# Editing a minibinder against a TetR family transcriptional regulator

The target is a TetR family transcriptional regulator from Alphaproteobacteria.

Target sequence: MPRPRAFDEESVLDNAMNIFWSKGFEATSIQDLVDETGLNRASMYASFGDKKALFLRVLDHYSQKISAQRFADLRNIEDGRAAIEKTFRDTAKTGCAEGRHKGCLMVNSGMELAPHDPETAAIAHQAFRRAEDTFAAALKHAMDQGTISKTKNVRALARFLTGSFQGVQLMSRRGADQETLQDYTDTILAALD

Starting binder sequence: SELEAEIERTADEPINFFSDMFAEFAKTGDNSPEAKEKFYDRLEREFLELIKRFVELLKEADS

In silico complex, binder last:
């Protein structure tokens, strides 16, 4: 019934994300979610399902939102190789800056759950495919520009960059120092040579 | 070629590495801060070795 249509779903997901980020999945109670989102229990269950289902919706929402922000340079910078390099170096340099830091925590929580939760794995798989396509487009552009060899396997390289980018974000969240993050980045970007 | 087949096979290793490592850690059932710290320290070291290996495969394919 339509009580759910009286609320802004994006605001609910953003508010739920904040409490899941601060307390973690297990420690977040249904009452915490009621307090943070403003939805009563009945409305929350009707719109999203149980706590796990809401968490999965939050992960999906956030991963899509972060993907758009994270890869804007890949689409907008004319020099395809420079776009890839900047994308990696910005993530290494700033790590997960405040709002981005919350995003890395949510993504990392999803990575921790994915191996034993098919629904979480499906969300992660979708996010990896989107990132892979975006990297592949930038690689093809760089190849057309002559800055990356046309003989390289674009799809394999895009998969490598996608997984490696997730790895850099994970290490940054863990507080690896800037020199270490730049070592990862330099090593990864050598694949472009 | 055999080298290109190896590159195709290993392209997903960064993603698979994280999935496998987190699955392995989950099986221990130990969520203590100490266990998590040791797990992430290991993960950091092994990730670097993994990306180095793949980059070397790509360089061999170009030579």
């Amino acid at each position: 019934m339509p009580r759910p249509r009286a609320f802004d779903e994006e605001s609910v997901l953003d508010n739920a994300m904040n409490i899941f980020w601060s307390k973690g999945f297990e420690a977040t109670s249904i009452q915490d979610l009621v307090d943070e989102t403003g939805l009563n229990r009945a409305s929350m269950y009707a719109s999203f399902g149980d706590k796990k289902a809401l968490f999965l919706r939050v992960l999906d929402h956030y991963s899509q939102k972060i993907s758009a922000q994270r890869f804007a340079d890949l689409r907008n910078i004319e020099d395809g190789r420079a776009a890839i390099e900047k994308t990696f170096r910005d993530t290494a340099k700033t790590g997960c800056a405040e709002g981005r830091h919350k995003g890395c925590l949510m993504v990392n929580s999803g990575m921790e759950l994915a191996p034993h939760d098919p629904e979480t794995a499906a969300i992660a798989h979708q996010a990896f495919r989107r990132a892979e396509d975006t990297f592949a487009a930038a690689l093809k552009h760089a190849m057309d520009q002559g800055t990356i060899s046309k003989t390289k396997n674009v799809r394999a390289l895009a998969r490598f960059l996608t997984g490696s980018f997730q790895g850099v974000q994970l290490m940054s969240r863990r507080g690896a120092d800037q020199e270490t993050l730049q070592d990862y980045t330099d090593t990864i970007l050598a694949a472009l040579d | 070629s055999e080298l290109e087949a190896e590159i195709e096979r290993t392209a997903d290793e960064p993603i698979n590495f994280f999935s496998d490592m987190f699955a392995e850690f989950a099986k221990t059932g130990d969520n203590s801060p100490e266990a998590k710290e040791k797990f992430y320290d290991r993960l950091e070291r092994e990730f670097l070795e993994l990306i180095k290996r793949f980059v070397e495969l790509l360089k061999e394919a170009d030579s």

Every structure and outcome described here is a model prediction, not an experimental result.

Mutant 1. The first edit to the template, meaning the best design so far, is Phe47 to Leu in the binder's second helix. This mutant is predicted to engage the target less strongly than the template does. The Phe ring lies against target Ser164, Gly167 and Tyr184, while Leu keeps only Gly167. Small residues such as Ser and Gly leave room on a helix surface, which Leu probably fills less well in this setting. Phe47 stays.

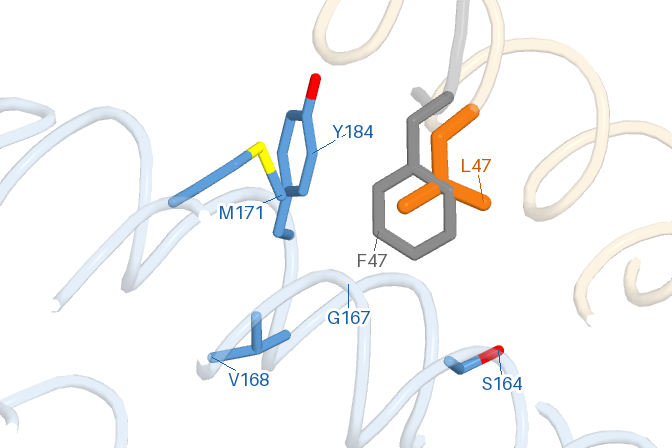
Phe47 to Leu near target Ser164, Gly167 and Tyr184, with the old side chain gray, the new one orange and target residues blue. Each close-up shows one of several predicted models, with close polar atoms joined by dashes; the text counts only contacts that most of the models share.

Mutant 2. The edits are Phe22 to Tyr in the first helix and Tyr40 to Glu in the second. The model expects a gain in affinity. Tyr22 keeps its contact with target Met111, and both positions let go of target Leu170. Glu40 still lies along target Arg174 and adds a salt bridge to it. That charge pairing is a plausible source of the gain, though neither edit is tested alone. Both enter the template.

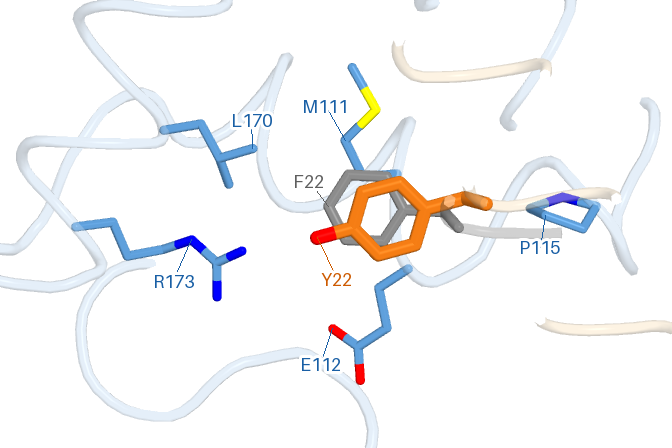
Phe22 to Tyr, with target Met111, Leu170 and Arg173.

Mutant 3. Ile15 to Asn in the first helix comes with Lys59 to Ile and Ser63 to Asn near the C-terminus. The predicted call is reduced binding. Ile15 rests against target Arg159 and Thr162, whereas Asn hydrogen-bonds to target Gln166 and the backbone of Arg159 and Gly163. The other two positions lose what were only glancing contacts. Polar groups must shed water to enter an interface, so the new bonds may not repay the lost packing. The template is unchanged.

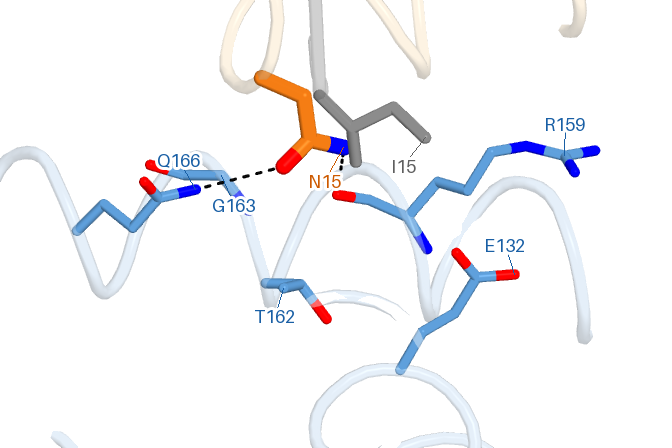
Ile15 to Asn, with target Arg159, Thr162, Gly163 and Gln166.

Mutant 4. This mutant combines Glu8 to Thr, Ala11 to Ile and Ala26 to Phe, all in the first helix. In the model it engages the target far less strongly than the template. These positions only graze the target beforehand, and Phe26 loses even the light touch of Ala on target Pro115 and His116. The binder shifts, and its Pro14 and Phe18 leave target Phe160 and Met111, respectively. The contacts do not reveal which edit is responsible, and none is kept.

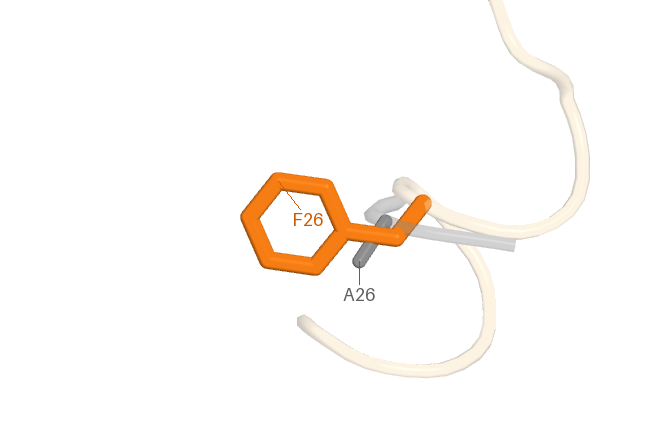
Ala26 to Phe, with the old binder laid onto the new pose and no target residue near enough to draw.

Mutant 5. Met21 to Arg in the first helix accompanies two reversions, Tyr22 to Phe and Glu40 to Tyr. The mutant is expected to lose affinity. Position 21 makes no lasting contact as either residue. Phe22 regains target Leu170, but Tyr40 cannot form the salt bridge to target Arg174. This supports the value of the Tyr22 and Glu40 pair without separating them, and the template keeps both.

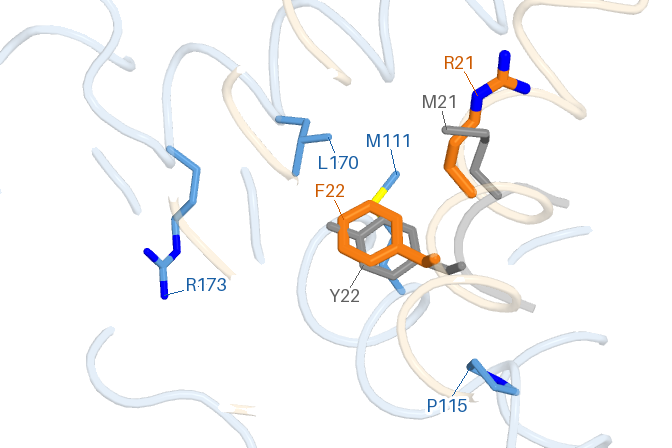
Tyr22 to Phe and Met21 to Arg, with target Met111, Pro115, Leu170 and Arg173.

Mutant 6. Next come Asp12 to Ser, Phe18 to Tyr and Ala23 to Ile, all in the first helix. The prediction is greatly reduced binding. Ser12 gives up the salt bridge to target Arg159. Phe18 sits among target Met111, Gln166, Gly167 and Leu170, of which Tyr retains only Leu170, perhaps because its hydroxyl is hard to accommodate. Ile23 settles against target Pro115, apparently without making up for these losses. All three edits are dropped.

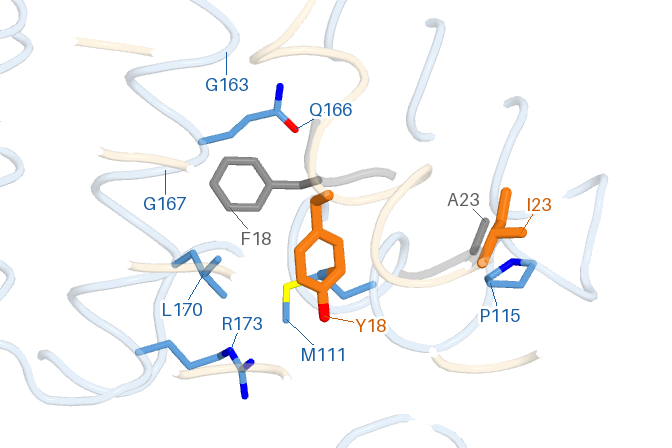
Phe18 to Tyr and Ala23 to Ile, with target Met111, Pro115, Gln166, Gly167 and Leu170.

Mutant 7. The single edit is Leu48 to Phe in the second helix. The modelled binder engages the target about as strongly as the template. Both side chains contact target Tyr184, and Phe also reaches Thr187. An extra contact need not bring extra affinity, and Leu48 stays.

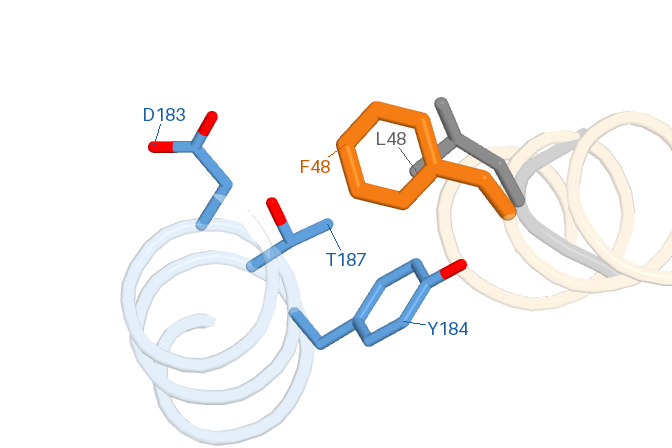
Leu48 to Phe, with target Asp183, Tyr184 and Thr187.

Mutant 8. Pro14 to Ile and Phe18 to Leu in the first helix join Asp62 to Ala at the end of the second. The mutant is predicted to gain affinity. Ile14 keeps target Phe160 and adds Gly163, and it restores a backbone NH that may steady the helix. Leu18 holds target Gln166 and Leu170 but releases Met111 and Gly167. Ala62 abandons hydrogen bonds to target Ser149 and Thr151 and a salt bridge to Lys152, so these peripheral links seem dispensable. The three edits are carried forward, with credit belonging to the set.

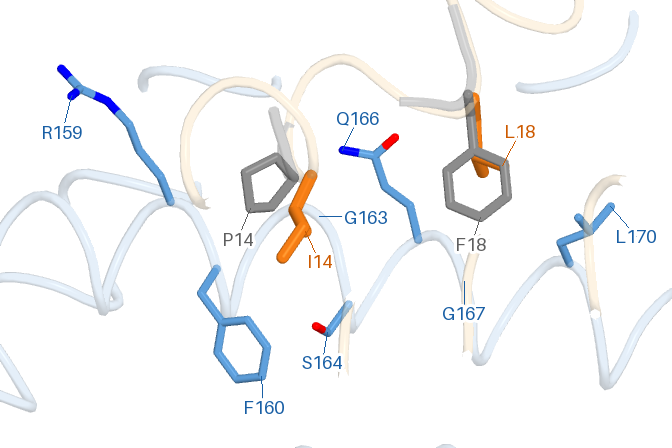
Phe18 to Leu and Pro14 to Ile, with target Phe160, Gly163, Gln166 and Leu170.

Mutant 9. The edit is Ile15 to Tyr in the first helix. The predicted call is enhanced binding. Tyr preserves the packing of Ile against target Arg159 and Thr162, then extends to target Glu132, which it both touches and hydrogen-bonds. Unlike Asn in mutant 3, it adds a polar bond while keeping the packing, which likely explains the gain. Tyr15 enters the template.

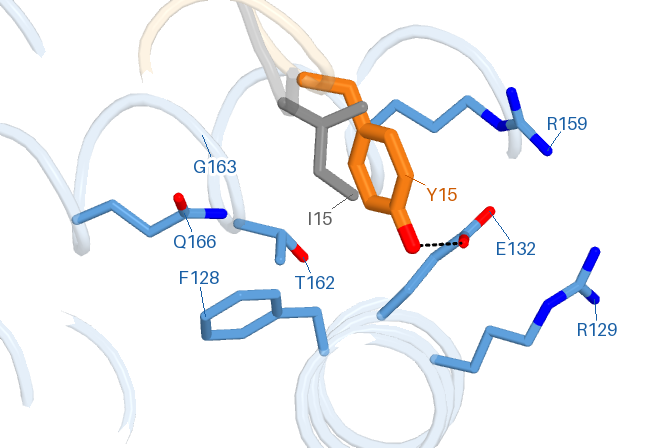
Ile15 to Tyr, with target Phe128, Glu132, Arg159 and Thr162.

Mutant 10. This mutant changes Leu18 to Val in the first helix. It is computed to engage the target about as strongly as the template. Val trades target Gln166 and Leu170 for Met111, while binder Leu43 picks up Leu170. The site appears to accept either aliphatic side chain, with a neighbor compensating. Leu18 remains.

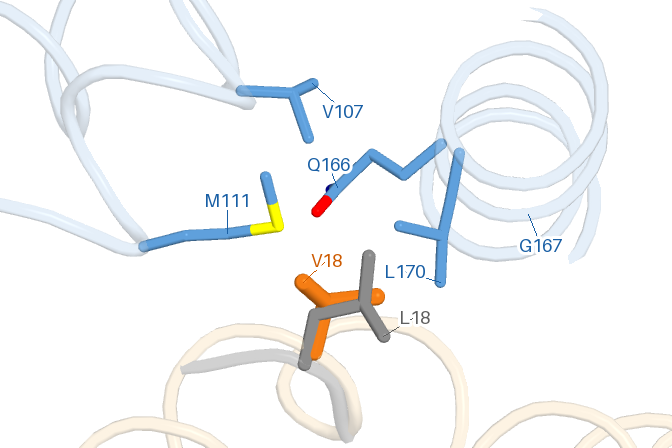
Leu18 to Val, with target Met111, Gln166 and Leu170.

Mutant 11. The edit is Ala26 to Val, late in the first helix. The model expects a large loss of affinity. Ala sits against target Pro115, whereas Val ends up skimming target Leu170, Arg173 and Arg174. Binder Glu40 also loses its salt bridge to Arg174, and Tyr15 its packing with target Glu132. Val branches close to the backbone and suits helices less well than Ala, which may unsettle this segment. Ala26 stays.

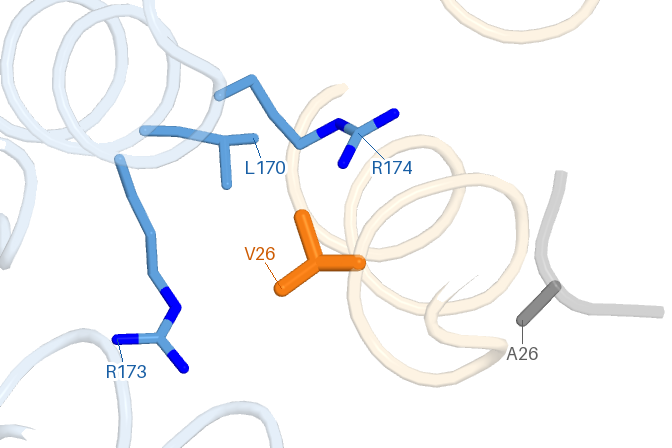
Ala26 to Val, with the old binder laid onto the new pose, beside target Leu170, Arg173 and Arg174.

Mutant 12. Glu37 to Arg and Leu43 to Ala both fall in the second helix. The prediction is essentially unchanged binding. Arg37 forfeits a salt bridge to target Arg174, and Ala43 loses a faint contact with target Leu170. Binder Glu40, Asp41 and Glu44 also pair with Arg174 in the template, which may make Glu37 redundant. Neither edit is adopted.

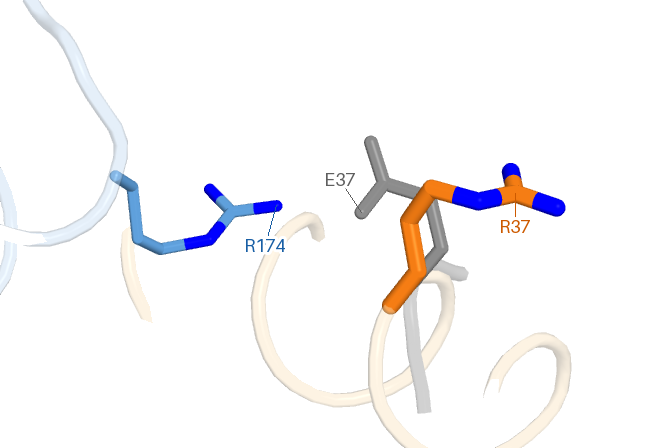
Glu37 to Arg, with target Arg174.

Mutant 13. The edit is Ala26 to Trp in the first helix. The mutant is predicted to engage the target about as strongly as the template. Trp maintains the contact with target Pro115 and adds a hydrogen bond to the backbone of target Met111. Size alone therefore cannot explain the Val result. Staying against Pro115 may matter more, since Val and the Phe of mutant 4 both lose it. The template keeps Ala26.

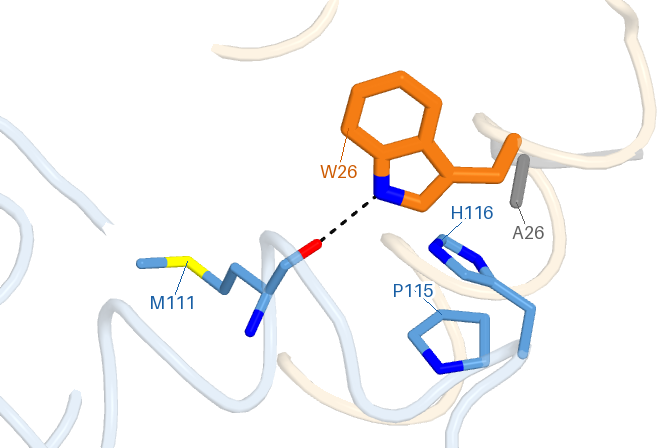
Ala26 to Trp, with target Met111, Pro115 and His116.

Mutant 14. This mutant changes Glu4 to Ser near the start of the first helix. It is expected to keep the template's affinity. Glu only brushes target Asn153, and Ser makes no persistent contact, so there is probably little to lose at this edge. Glu4 stays.

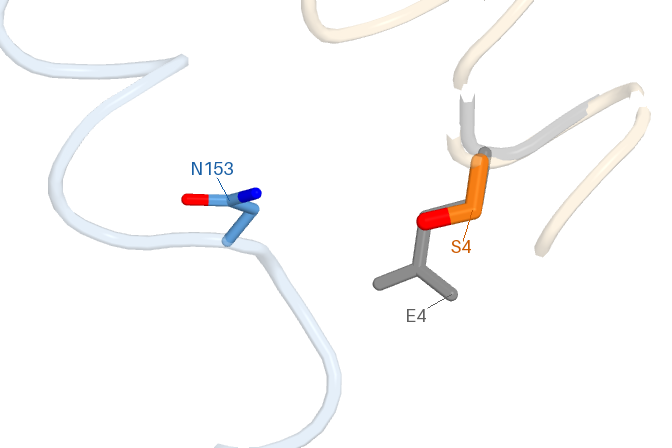
Glu4 to Ser, with target Asn153.

Mutant 15. Phe47 to Leu returns, now with Arg53 to Tyr, also in the second helix. The predicted call is no real change in binding. Leu47 loosens the contact with target Gly167, and position 53 stays clear of the target. In this template Phe47 has already lost its packing with target Ser164 and Tyr184, so it may have less to give up than in mutant 1, although Tyr53 could also play a part. Neither edit is kept.

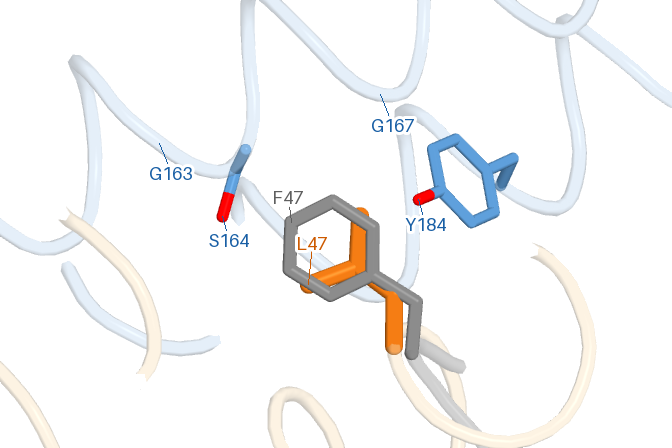
Phe47 to Leu, with target Gly163, Ser164, Gly167 and Tyr184.

Mutant 16. Tyr15 to Trp in the first helix is combined with Glu37 to Pro and Glu44 to Phe in the second. The modelled mutant engages the target far less strongly, and its pose shifts. Trp15 finds target Phe128, Gly163 and Gln166 but loses the hydrogen bond to Glu132. Phe44 spreads onto target Ala176 and Thr180, yet positions 37 and 44 both surrender their salt bridges to target Arg174, as does the unedited Asp41. Lost polar anchors, or a Pro straining the helix, could outweigh the added packing. The template stands.

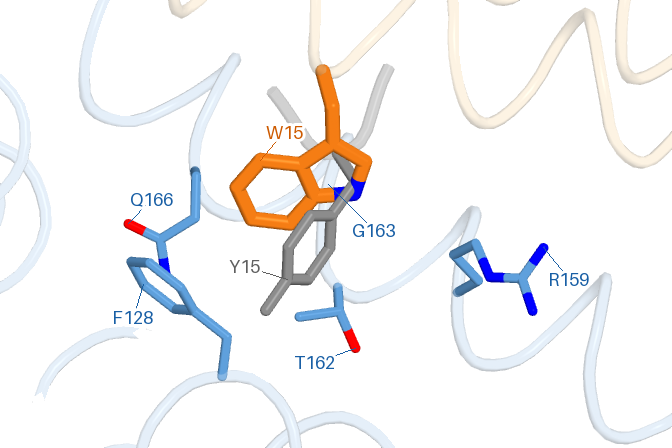
Tyr15 to Trp, with the old binder laid onto the new pose, beside target Phe128, Thr162, Gly163 and Gln166.

Mutant 17. The edits are Glu8 to Ser in the first helix, with Asp41 to Gln and Phe54 to Ser in the second. A large loss of affinity is predicted. Position 8 switches its hydrogen bond from target Asn153 to Arg159, and Gln41 drops the salt bridge to target Arg174. Phe54 covers target Ala156, Leu157 and Phe160, while Ser reaches only Phe160. The binder shifts and its Tyr15 leaves target Glu132. Uncovering that hydrophobic patch is a likely contributor, though not an isolated one. The edits are discarded.

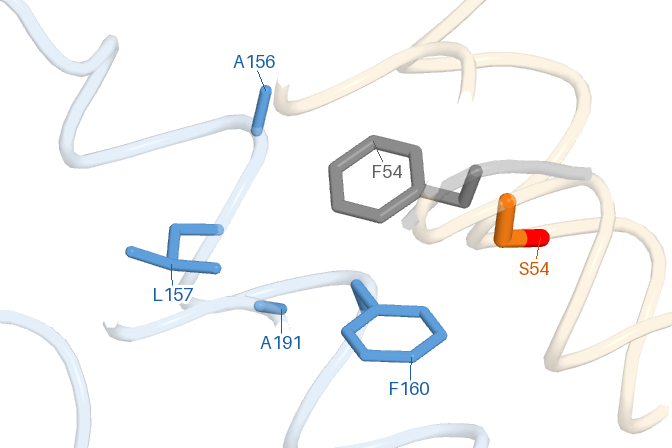
Phe54 to Ser, with target Ala156, Leu157, Phe160 and Ala191.

Mutant 18. Tyr22 to Leu in the first helix is paired with Lys52 to Tyr in the second. The predicted call is sharply reduced binding. Leu22 keeps target Met111 and adds Gly110, and Tyr52 firms up a marginal contact with target Thr187. Elsewhere, binder Leu18 leaves target Gln166 and Leu170, and Ile51 leaves target Tyr184. The edited positions' own contacts do not explain the drop, which may stem from this wider rearrangement. Neither edit is retained.

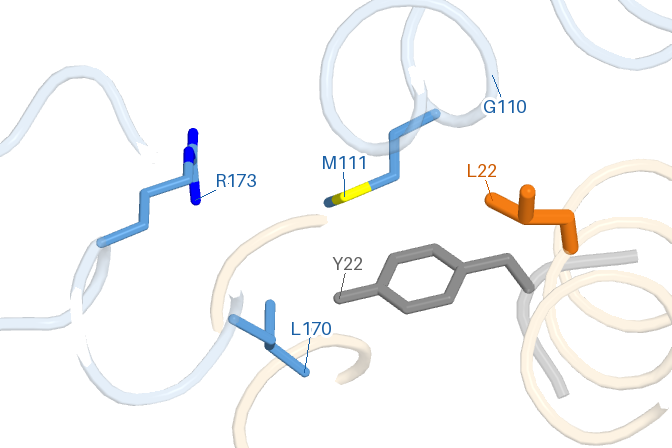
Tyr22 to Leu, with target Gly110, Met111, Leu170 and Arg173.

The best design overall is mutant 9, which is predicted to bind far better than the starting binder and has a confidently modelled interface. It carries Pro14 to Ile, Ile15 to Tyr, Phe18 to Leu, Phe22 to Tyr, Tyr40 to Glu and Asp62 to Ala.

Final binder sequence: SELEAEIERTADEIYNFLSDMYAEFAKTGDNSPEAKEKFEDRLEREFLELIKRFVELLKEAAS

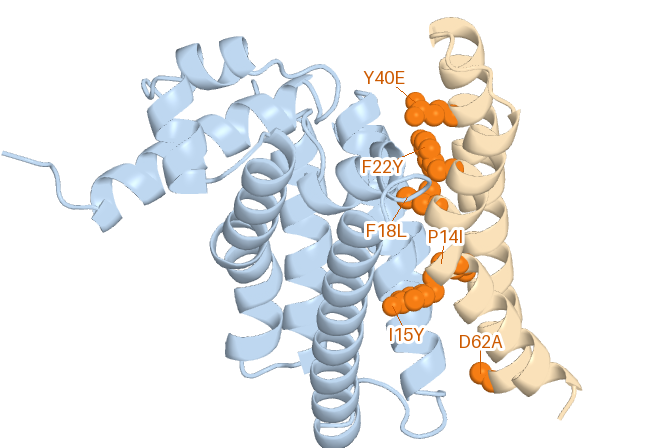
The final complex, with the target pale blue, the binder pale orange and side chains that differ from the start shown as orange spheres.

Against this target, the predictions favor a hydrophobic center with polar anchors around it. Binder Ile14, Ile51 and Phe54 surround target Phe160, while Phe47, Leu48, Val55 and Leu58 extend the nonpolar face over target Gly167, Tyr184, Ala190 and Ala191. Position 18 takes Leu or Val, and position 22 fares best with an aromatic ring against target Met111. The clearest single gain is Tyr15, which packs along target Arg159 and Thr162 while hydrogen-bonding to Glu132. Acidic side chains suit the target's arginines, with Asp12 facing Arg159 and Glu40, Asp41 and Glu44 facing Arg174. Positions 4, 37, 43 and 62 appear more forgiving.

The predictions argue against Val at position 26, where Ala or Trp stays beside target Pro115. On the weaker evidence of combined edits, they also disfavor Asn or Trp at 15, Tyr at 18, Leu at 22, a small polar residue at 54, and stripping several acids from around target Arg174.